# Design review: a nanobody against a bacterial DUF7718 domain-containing protein

The surface covered by this nanobody was mostly β-sheet, taking in the N-terminal strand of a bacterial DUF7718 domain-containing protein, the neighboring strands and a short loop. It mixed aromatic and aliphatic side chains with glutamines and charged groups. All structures and binding effects here came from prediction, and none was measured.

Target sequence: MEYKSYVHMLTPTDRKRYQHLREGKKISGFVVQYETKIGDKWYPVVRYDTAHGVAHKDVLNHRGLREKVMLGEMDYKEALNLADVDIRENWTSYRAQFLRRMGKSTTPP

Starting nanobody: QVQLQESGGGLVQPGGSLRLSCAASGSVFEFSALGWYRQPPGKQREWVATILFAGIAKYADSVKGRFAISRDNAKNTVYLQMNDLKPEDTAVYYCNADFNGRESWGQGTQVTVSS

Predicted complex (target, then binder):
């Protein structure tokens, strides 16, 4: 069993974190999370993980409340690839939604 | 660069419990994948347990249901609670961290299960 952890910075204030467990060529568990920095705190925005034995997606608000999105039964390698593509292509939309759900309008300095 | 130091090993009777701790120093503990390996006498080192962020933990079949891994990011520490210990659990236990393809290992702590 091997486990790996990576962080990929999208911008100075946006990052993707992922960790996975591998047994030979088979992925036995993972977590992939897009995070954004607001002030001096990093917030999870979207997370894909295999907690509870199946792959699933959570969309989070600033208080950590989660909206679960069902993925159905899926091979973990396929789910990991889906998560990577989804975050790479859509992280700015997820960030915009996260900021709207905070319920604050801020005037840029 | 994570430096790791294990503690909590010792001699225990079969059926007993021990809690291992792994204190980390360095800047990347929060981002690391953390786990425990063990090396039984005369055998190769083997994987025991791993904890990922978001609380995902995985265990070797031989310890599932008896061992529990946890982490405390505020204390830069990972734990291994070992219950219902058996003679075959006798080994040197090593803490391991991985970040961006770099592994760090502790020096190990001896656990001996004997009557």
């Amino acid at each position: 069993m091997e486990y790996k952890s990576y962080v990929h910075m999208l911008t100075p204030t946006d990052r993707k974190r992922y960790q996975h467990l591998r047994e030979g060529k088979k992925i036995s568990g993972f977590v992939v999370q897009y995070e954004t920095k607001i002030g001096d705190k990093w917030y999870p925005v979207v997370r894909y993980d295999t907690a509870h034995g199946v792959a699933h997606k959570d969309v989070l608000n600033h208080r950590g409340l989660r909206e679960k999105v069902m993925l159905g039964e899926m091979d973990y390698k396929e789910a990991l690839n889906l998560a990577d593509v989804d975050i790479r292509e859509n992280w700015t939309s997820y960030r915009a939604q996260f900021l709207r759900r905070m319920g604050k309008s801020t005037t840029p300095p | 660069q994570v430096q790791l130091q294990e503690s909590g090993g010792g001699l225990v009777q079969p059926g007993g419990s021990l809690r291992l701790s792994c204190a980390a120093s360095g800047s990347v503990f929060e981002f690391s994948a953390l786990g425990w390996y063990r090396q039984p006498p005369g055998k190769q080192r083997e994987w025991v347990a791993t904890i990922l962020f978001a609380g995902i933990a995985k265990y070797a079949d031989s310890v599932k249901g008896r061992f529990a891994i946890s982490r405390d990011n505020a204390k830069n520490t990972v734990y291994l609670q070992m219950n219902d210990l058996k003679p075959e659990d006798t080994a040197v236990y090593y803490c391991n961290a991985d970040f961006n393809g770099r592994e760090s290992w502790g020096q190990g702590t001896q656990v001996t299960v004997s009557s």

Residues are numbered sequentially along each chain, without an antibody numbering scheme. Every mutation was in the nanobody, and each step was compared with the parent, the best design up to that point.

## Step 1: G35V and A54E

Gly35 in CDR1 made a backbone hydrogen bond to target Tyr3, while Ala54 in CDR2 rested against target Arg47. With both replaced, computed binding went down sharply, and the pair was dropped. The complex could not be placed reliably, leaving no contacts to interpret and no way to separate the mutations.

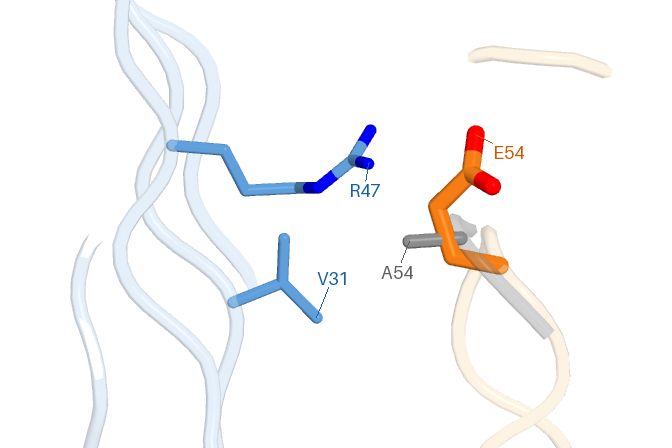
A54E beside target Val31 and Arg47, with the old side chain in gray, the new in orange and target residues in blue. These views use one predicted model apiece and draw its polar contacts as dashes; the text goes by what most predictions agree on, which may be fewer bonds.

## Step 2: T50V

Thr50 in CDR2 lay against target Tyr3 and Leu21. The valine variant was predicted to bind more tightly and became the parent. It kept both contacts, although nanobody Gly35 lost its hydrogen bond. Exchanging a hydroxyl for a methyl probably suited these hydrophobic neighbors.

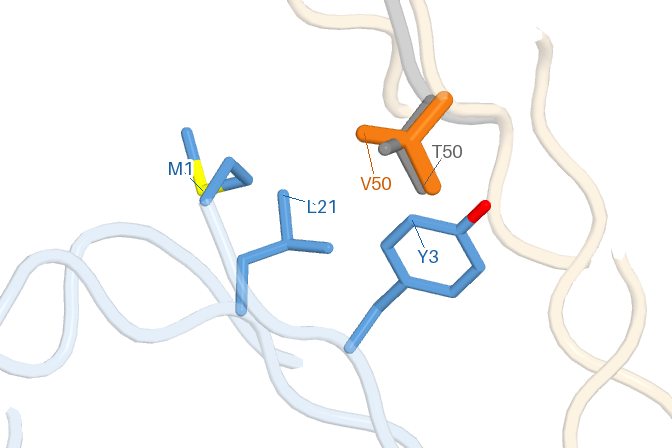
T50V with target Met1, Tyr3 and Leu21.

## Step 3: L52I

Leu52 in CDR2 touched target Gln19, Leu21, Phe30 and Val31. Isoleucine was predicted to impair binding and was not kept. It reached the same residues, so the contacts offered no explanation, though branching nearer the backbone may have fitted less well.

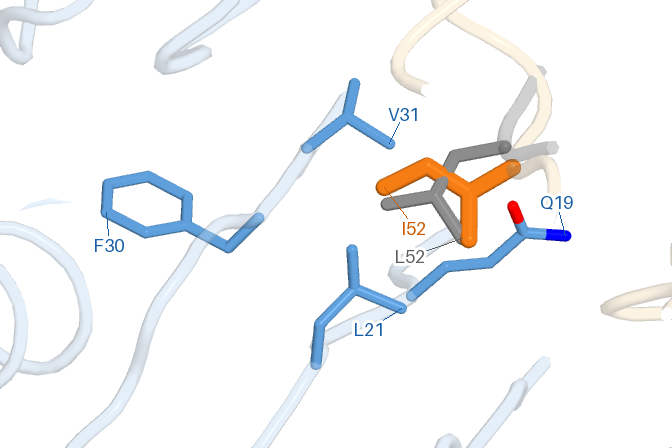
L52I among target Gln19, Leu21, Phe30 and Val31.

## Step 4: A54Y

Ala54 touched only target Arg47. Computed binding went up with tyrosine, which was carried forward. Tyr54 lay against target Arg47 and Asp49 and hydrogen-bonded to Arg47 and Arg66, while nanobody Ile56 gained contacts with target Phe30 and Thr50. A broad ring with a polar tip plausibly suited this charged patch.

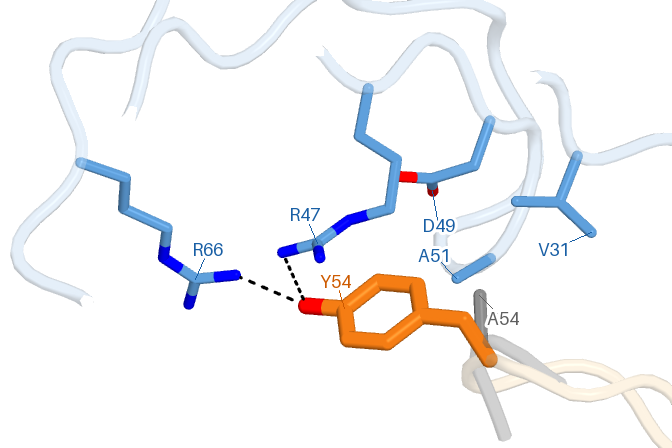
A54Y with target Val31, Arg47, Asp49, Ala51 and Arg66.

## Step 5: G35P and G101L

Gly35 only grazed target Tyr3, as Gly101 in CDR3 did target Tyr6. The predicted effect was strongly negative, and the parent stayed. No dependable binding mode emerged. Proline may have disturbed the nanobody's strand, but the leucine could also have been responsible.

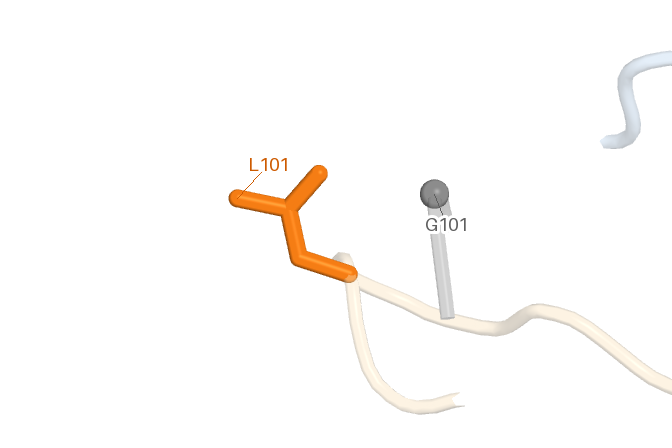
G101L laid onto the parent's pose, with no target residue near enough to draw.

## Step 6: F31D

Phe31 in CDR1 touched target Val7 and made a backbone hydrogen bond to target Ser5. The aspartate variant was predicted to bind much more weakly and was set aside. Asp31 kept both interactions and added a salt bridge to target Arg17, but nanobody Ile56 and Lys58 lost contacts. The charge pair apparently did not make up for the missing ring or those shifts.

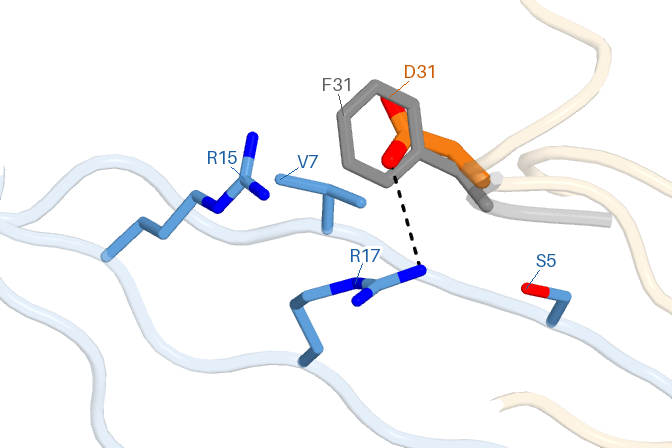
F31D near target Ser5, Val7, Arg15 and Arg17.

## Step 7: N96L

Asn96 in CDR3 hydrogen-bonded to target Tyr3. With leucine, computed binding went down steeply, so asparagine stayed. Leu96 lay against Tyr3 and bonded to it through the backbone, suggesting that hydrophobic contact could not replace the side-chain amide.

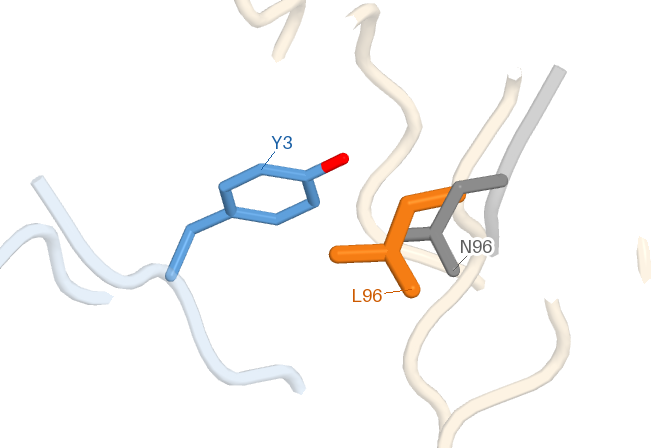
N96L beside target Tyr3.

## Step 8: N100S

Asn100 in CDR3 paired backbone to backbone with target Ser5. Predicted binding was greatly reduced with serine, which was discarded. The pairing survived, so local contacts did not explain the loss. Farther away, nanobody Ile56 lost target Phe30 and Thr50.

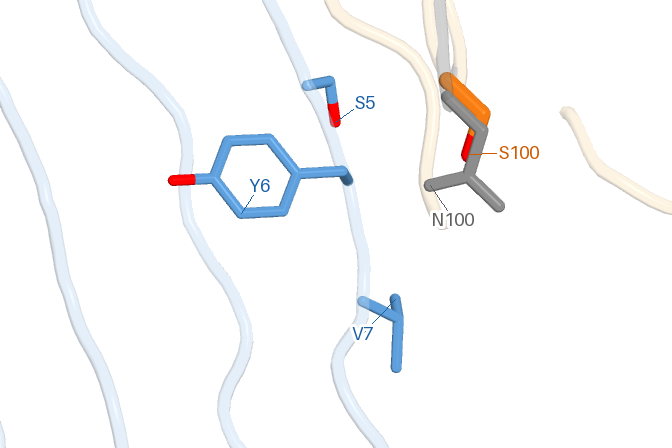
N100S along target Ser5, Tyr6 and Val7.

## Step 9: F31D and F53L

Phe31 still contacted target Ser5 and Val7. Phe53 in CDR2 covered target Arg17, Gln19, Val31 and Gln33, with a backbone hydrogen bond to Gln19. The pair was predicted to improve binding, and both mutations entered the parent.

Asp31 formed its salt bridge to target Arg17, Leu53 touched only Gln19, and nanobody Tyr54 gained a hydrogen bond to target Gln33. Since F31D alone had fared poorly, the smaller leucine may have freed Arg17 to pair more favorably. F53L was never tested alone, however, and might have helped independently.

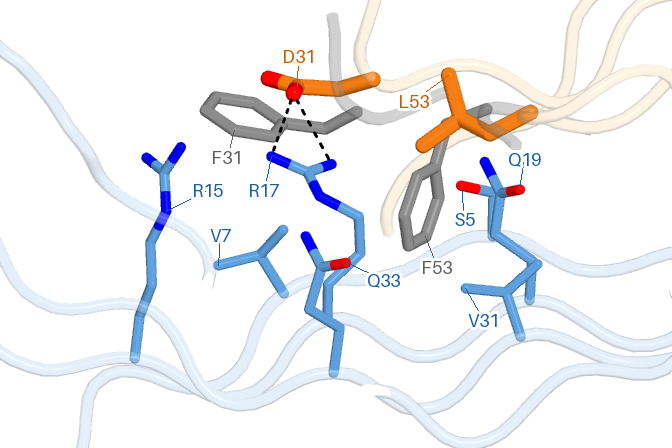
F31D and F53L with target Ser5, Val7, Arg17, Gln19, Val31 and Gln33.

## Step 10: L52S and Y54D

Leu52 rested on target Gln19 and Leu21. Tyr54 lay against target Val31 and Arg47, hydrogen-bonding to Gln33 and Arg47. Computed binding went down heavily, and neither mutation was kept. The placement was too uncertain to read, but shrinking two large side chains presumably removed much of CDR2's contact surface.

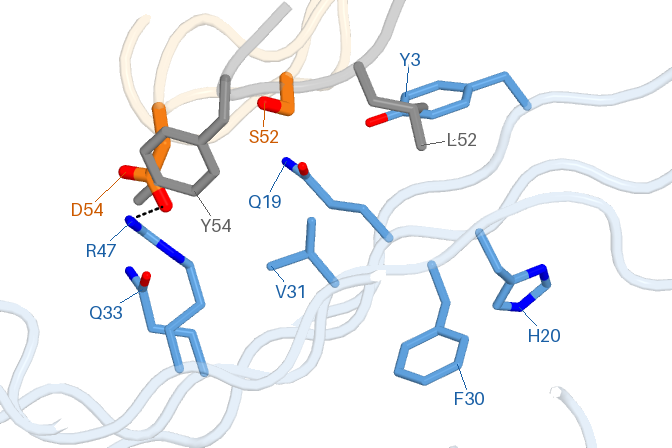
L52S and Y54D with target Tyr3, Gln19, Phe30, Val31, Gln33 and Arg47.

## Step 11: L53T

Leu53 lay against target Gln19 and bonded to it through the backbone. Threonine had a large negative predicted effect and was rejected. It traded the packing for another hydrogen bond to Gln19, while nanobody Phe99 and Asn100 lost contact with target Tyr6. Nonpolar cover seemed more useful here than the extra bond.

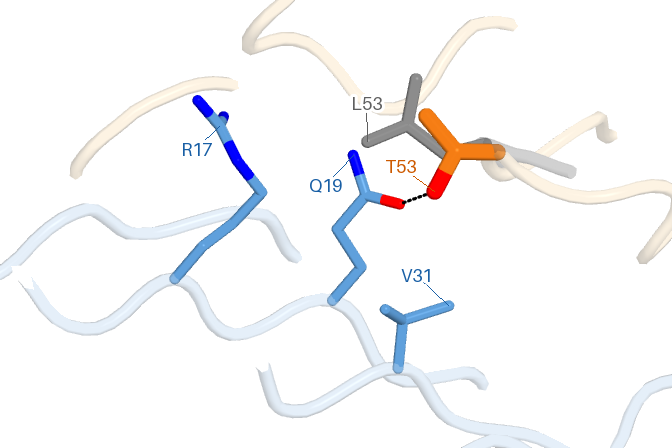
L53T near target Arg17, Gln19 and Val31.

## Step 12: D98N

Asp98 in CDR3 touched target Lys4, formed a salt bridge with it and hydrogen-bonded to the backbone of target Ser5. Predicted binding was essentially unchanged, and the parent was retained. Asn98 gave up these interactions and settled against target Tyr3. The salt bridge may have contributed little, or the new contact may have offset its loss.

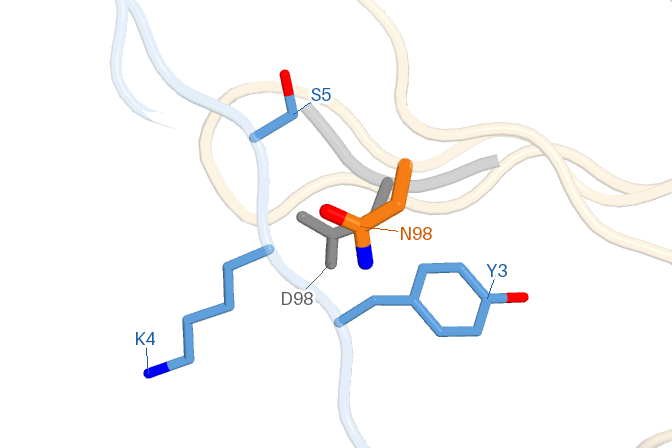
D98N with target Tyr3, Lys4 and Ser5.

## Step 13: Y54A

Tyr54 engaged target Val31, Gln33 and Arg47. Returning to alanine was predicted to impair binding severely, so tyrosine stayed. Ala54 touched only target Asp49 and made no hydrogen bonds. Together with step 4, this pointed to the value of tyrosine's reach and hydroxyl.

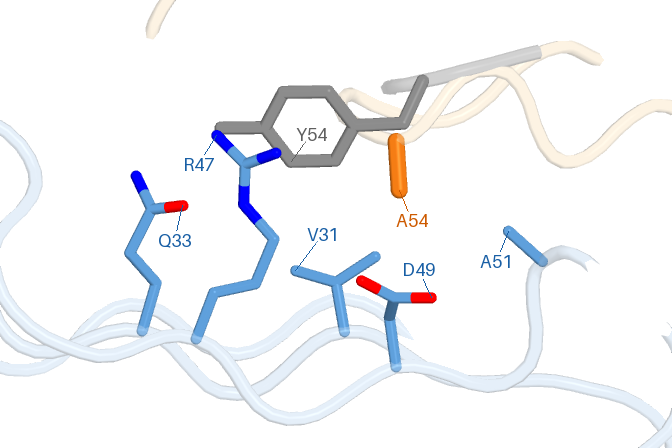
Y54A with target Val31, Gln33, Arg47, Asp49 and Ala51.

## Step 14: F99L

Phe99 in CDR3 lay across target Tyr6 and Val7. Computed binding stayed about level with leucine, which was not adopted. Leu99 touched target Ser5 instead, suggesting that a sizable hydrophobic group could serve without being aromatic.

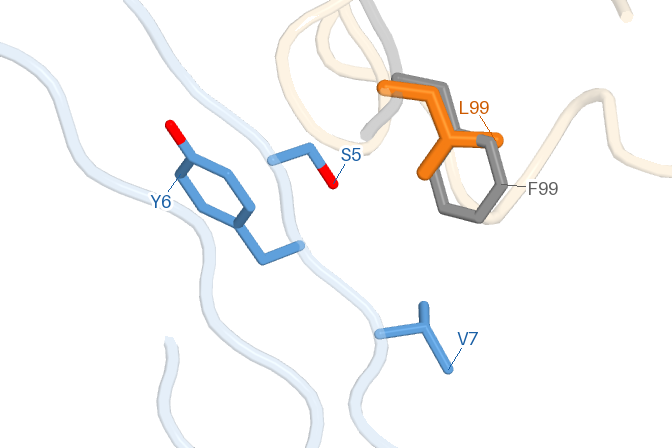
F99L along target Ser5, Tyr6 and Val7.

## Step 15: D31S and Y54R

Asp31 paired with target Arg17 and bonded through its backbone to Ser5, while Tyr54 engaged target Val31, Gln33 and Arg47. The variant was predicted to bind far more weakly and was dropped. Ser31 made a hydrogen bond to Arg17 in place of the salt bridge. Arg54 gained a salt bridge to target Asp49 but brought positive charge close to Arg47. Either the weaker pairing or the repulsion could have hurt.

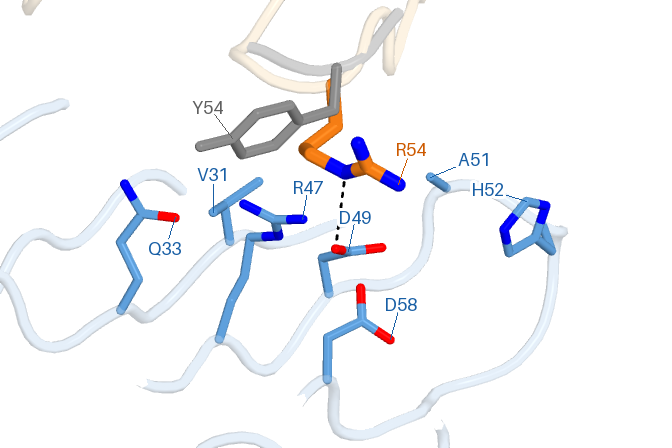
Y54R among target Val31, Gln33, Arg47, Asp49, His52 and Asp58.

## Step 16: S32Q

Ser32 in CDR1 made only glancing contact with target Ser5 and Gln19. The predicted effect of glutamine was positive, and it joined the parent. Gln32 was equally peripheral, but nanobody Glu30 gained a backbone hydrogen bond to target Gln19. The benefit may have come indirectly, through the loop's shape.

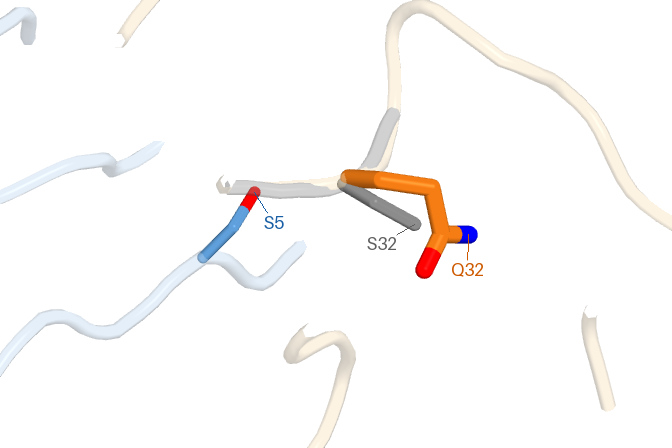
S32Q near target Ser5.

## Step 17: V50T and F99V

Val50 sat against target Tyr3 and Leu21, and Phe99 against target Ser5, Tyr6 and Val7. Predicted binding was reduced, and the parent stood. Thr50 kept its neighbors, whereas Val99 merely brushed Ser5. Step 2 made the restored hydroxyl a likely contributor, though the shorter side chain at position 99 may also have mattered.

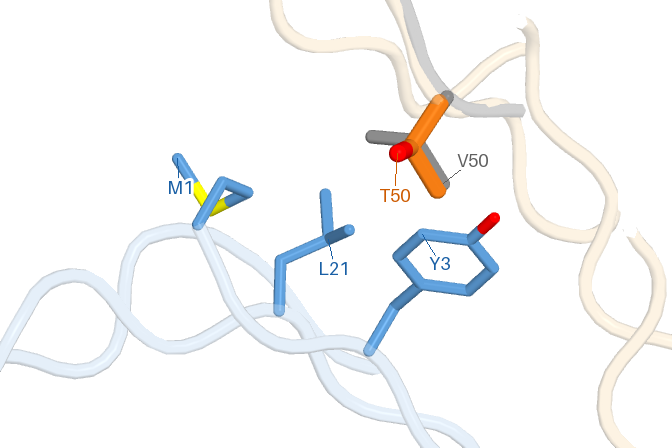
V50T with target Met1, Tyr3 and Leu21.

## Step 18: A33L

Ala33 in CDR1 rested on target Tyr3. With leucine, computed binding went down a long way, and alanine was kept. Leu33 also reached target Lys4 and Ser5, while nanobody Asp98 lost its hold on Lys4. Step 12 suggested that this loss alone was tolerable, so crowding against the strand seemed the likelier cause.

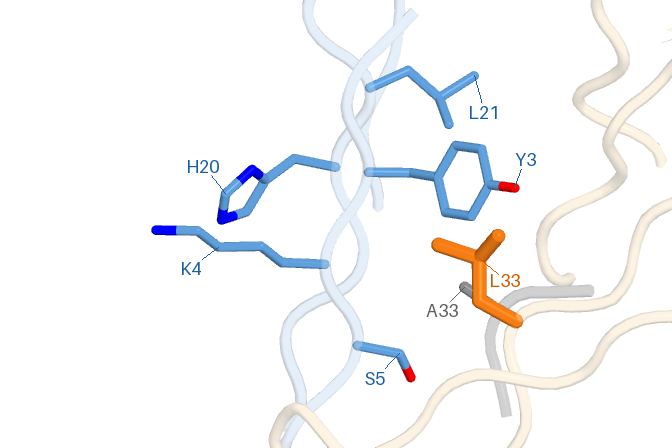
A33L with target Tyr3, Lys4, Ser5, His20 and Leu21.

## Step 19: L52A and I56E

In CDR2, Leu52 contacted target Gln19, His20 and Leu21, and Ile56 contacted target Thr50 and Ala51. The predicted effect was strongly negative, and the pair was discarded. Ala52 scarcely reached the target, while Glu56 hydrogen-bonded to Thr50 and still touched Ala51. Lost packing at position 52 was a plausible cause, but neither mutation was isolated.

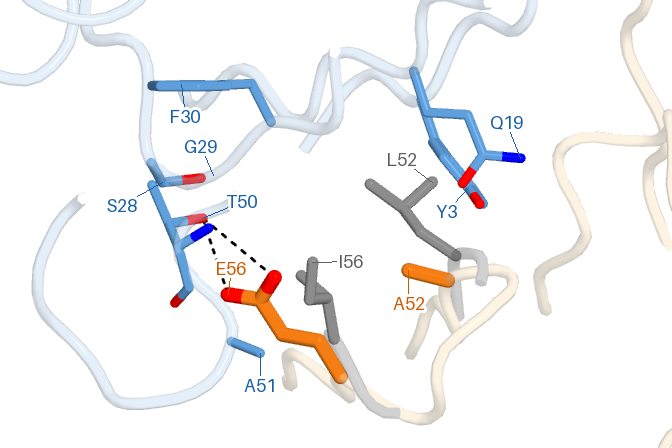
L52A and I56E with target Tyr3, Gln19, Phe30, Thr50 and Ala51.

## The resulting design

The best design came from step 16 and carried F31D, S32Q, T50V, F53L and A54Y. It was predicted to bind much more tightly than the starting nanobody, with a confidently modelled interface.

Final nanobody: QVQLQESGGGLVQPGGSLRLSCAASGSVFEDQALGWYRQPPGKQREWVAVILLYGIAKYADSVKGRFAISRDNAKNTVYLQMNDLKPEDTAVYYCNADFNGRESWGQGTQVTVSS

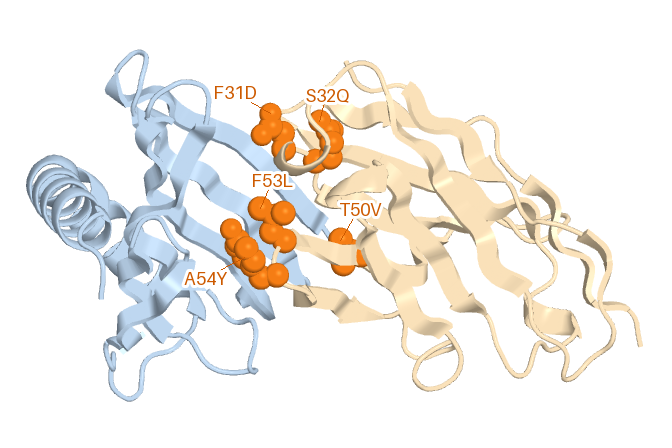
The whole final complex, with the target in pale blue, the nanobody in pale orange and side chains that differ from the start as orange spheres.

## What this target wants from a binder

The predictions favored a hydrophobic CDR2 core, with Val50 against target Tyr3 and Leu21, Leu52 over target Gln19 to Leu21, and Leu53 on Gln19. Beside it, Tyr54 supplied a ring and hydrogen bonds for target Val31, Gln33 and Arg47. In CDR1, Gln32 helped for uncertain reasons, and Asp31 facing target Arg17 was favored only in company with Leu53.

Along the target's first strand, the predictions favored a small Ala33 and a polar Asn96 at Tyr3, with Asn100 beside Ser5. Position 98 accepted aspartate or asparagine, and position 99 phenylalanine or leucine.

The changes to avoid were bulk at position 33, leucine at 96, serine at 100, threonine at 50 or 53, and any of the tested replacements for Leu52 or Tyr54. Replacing Gly35 also looked risky, although it was tried only in pairs. An added salt bridge or hydrogen bond did not reliably improve predicted binding, especially when packing was given up for it.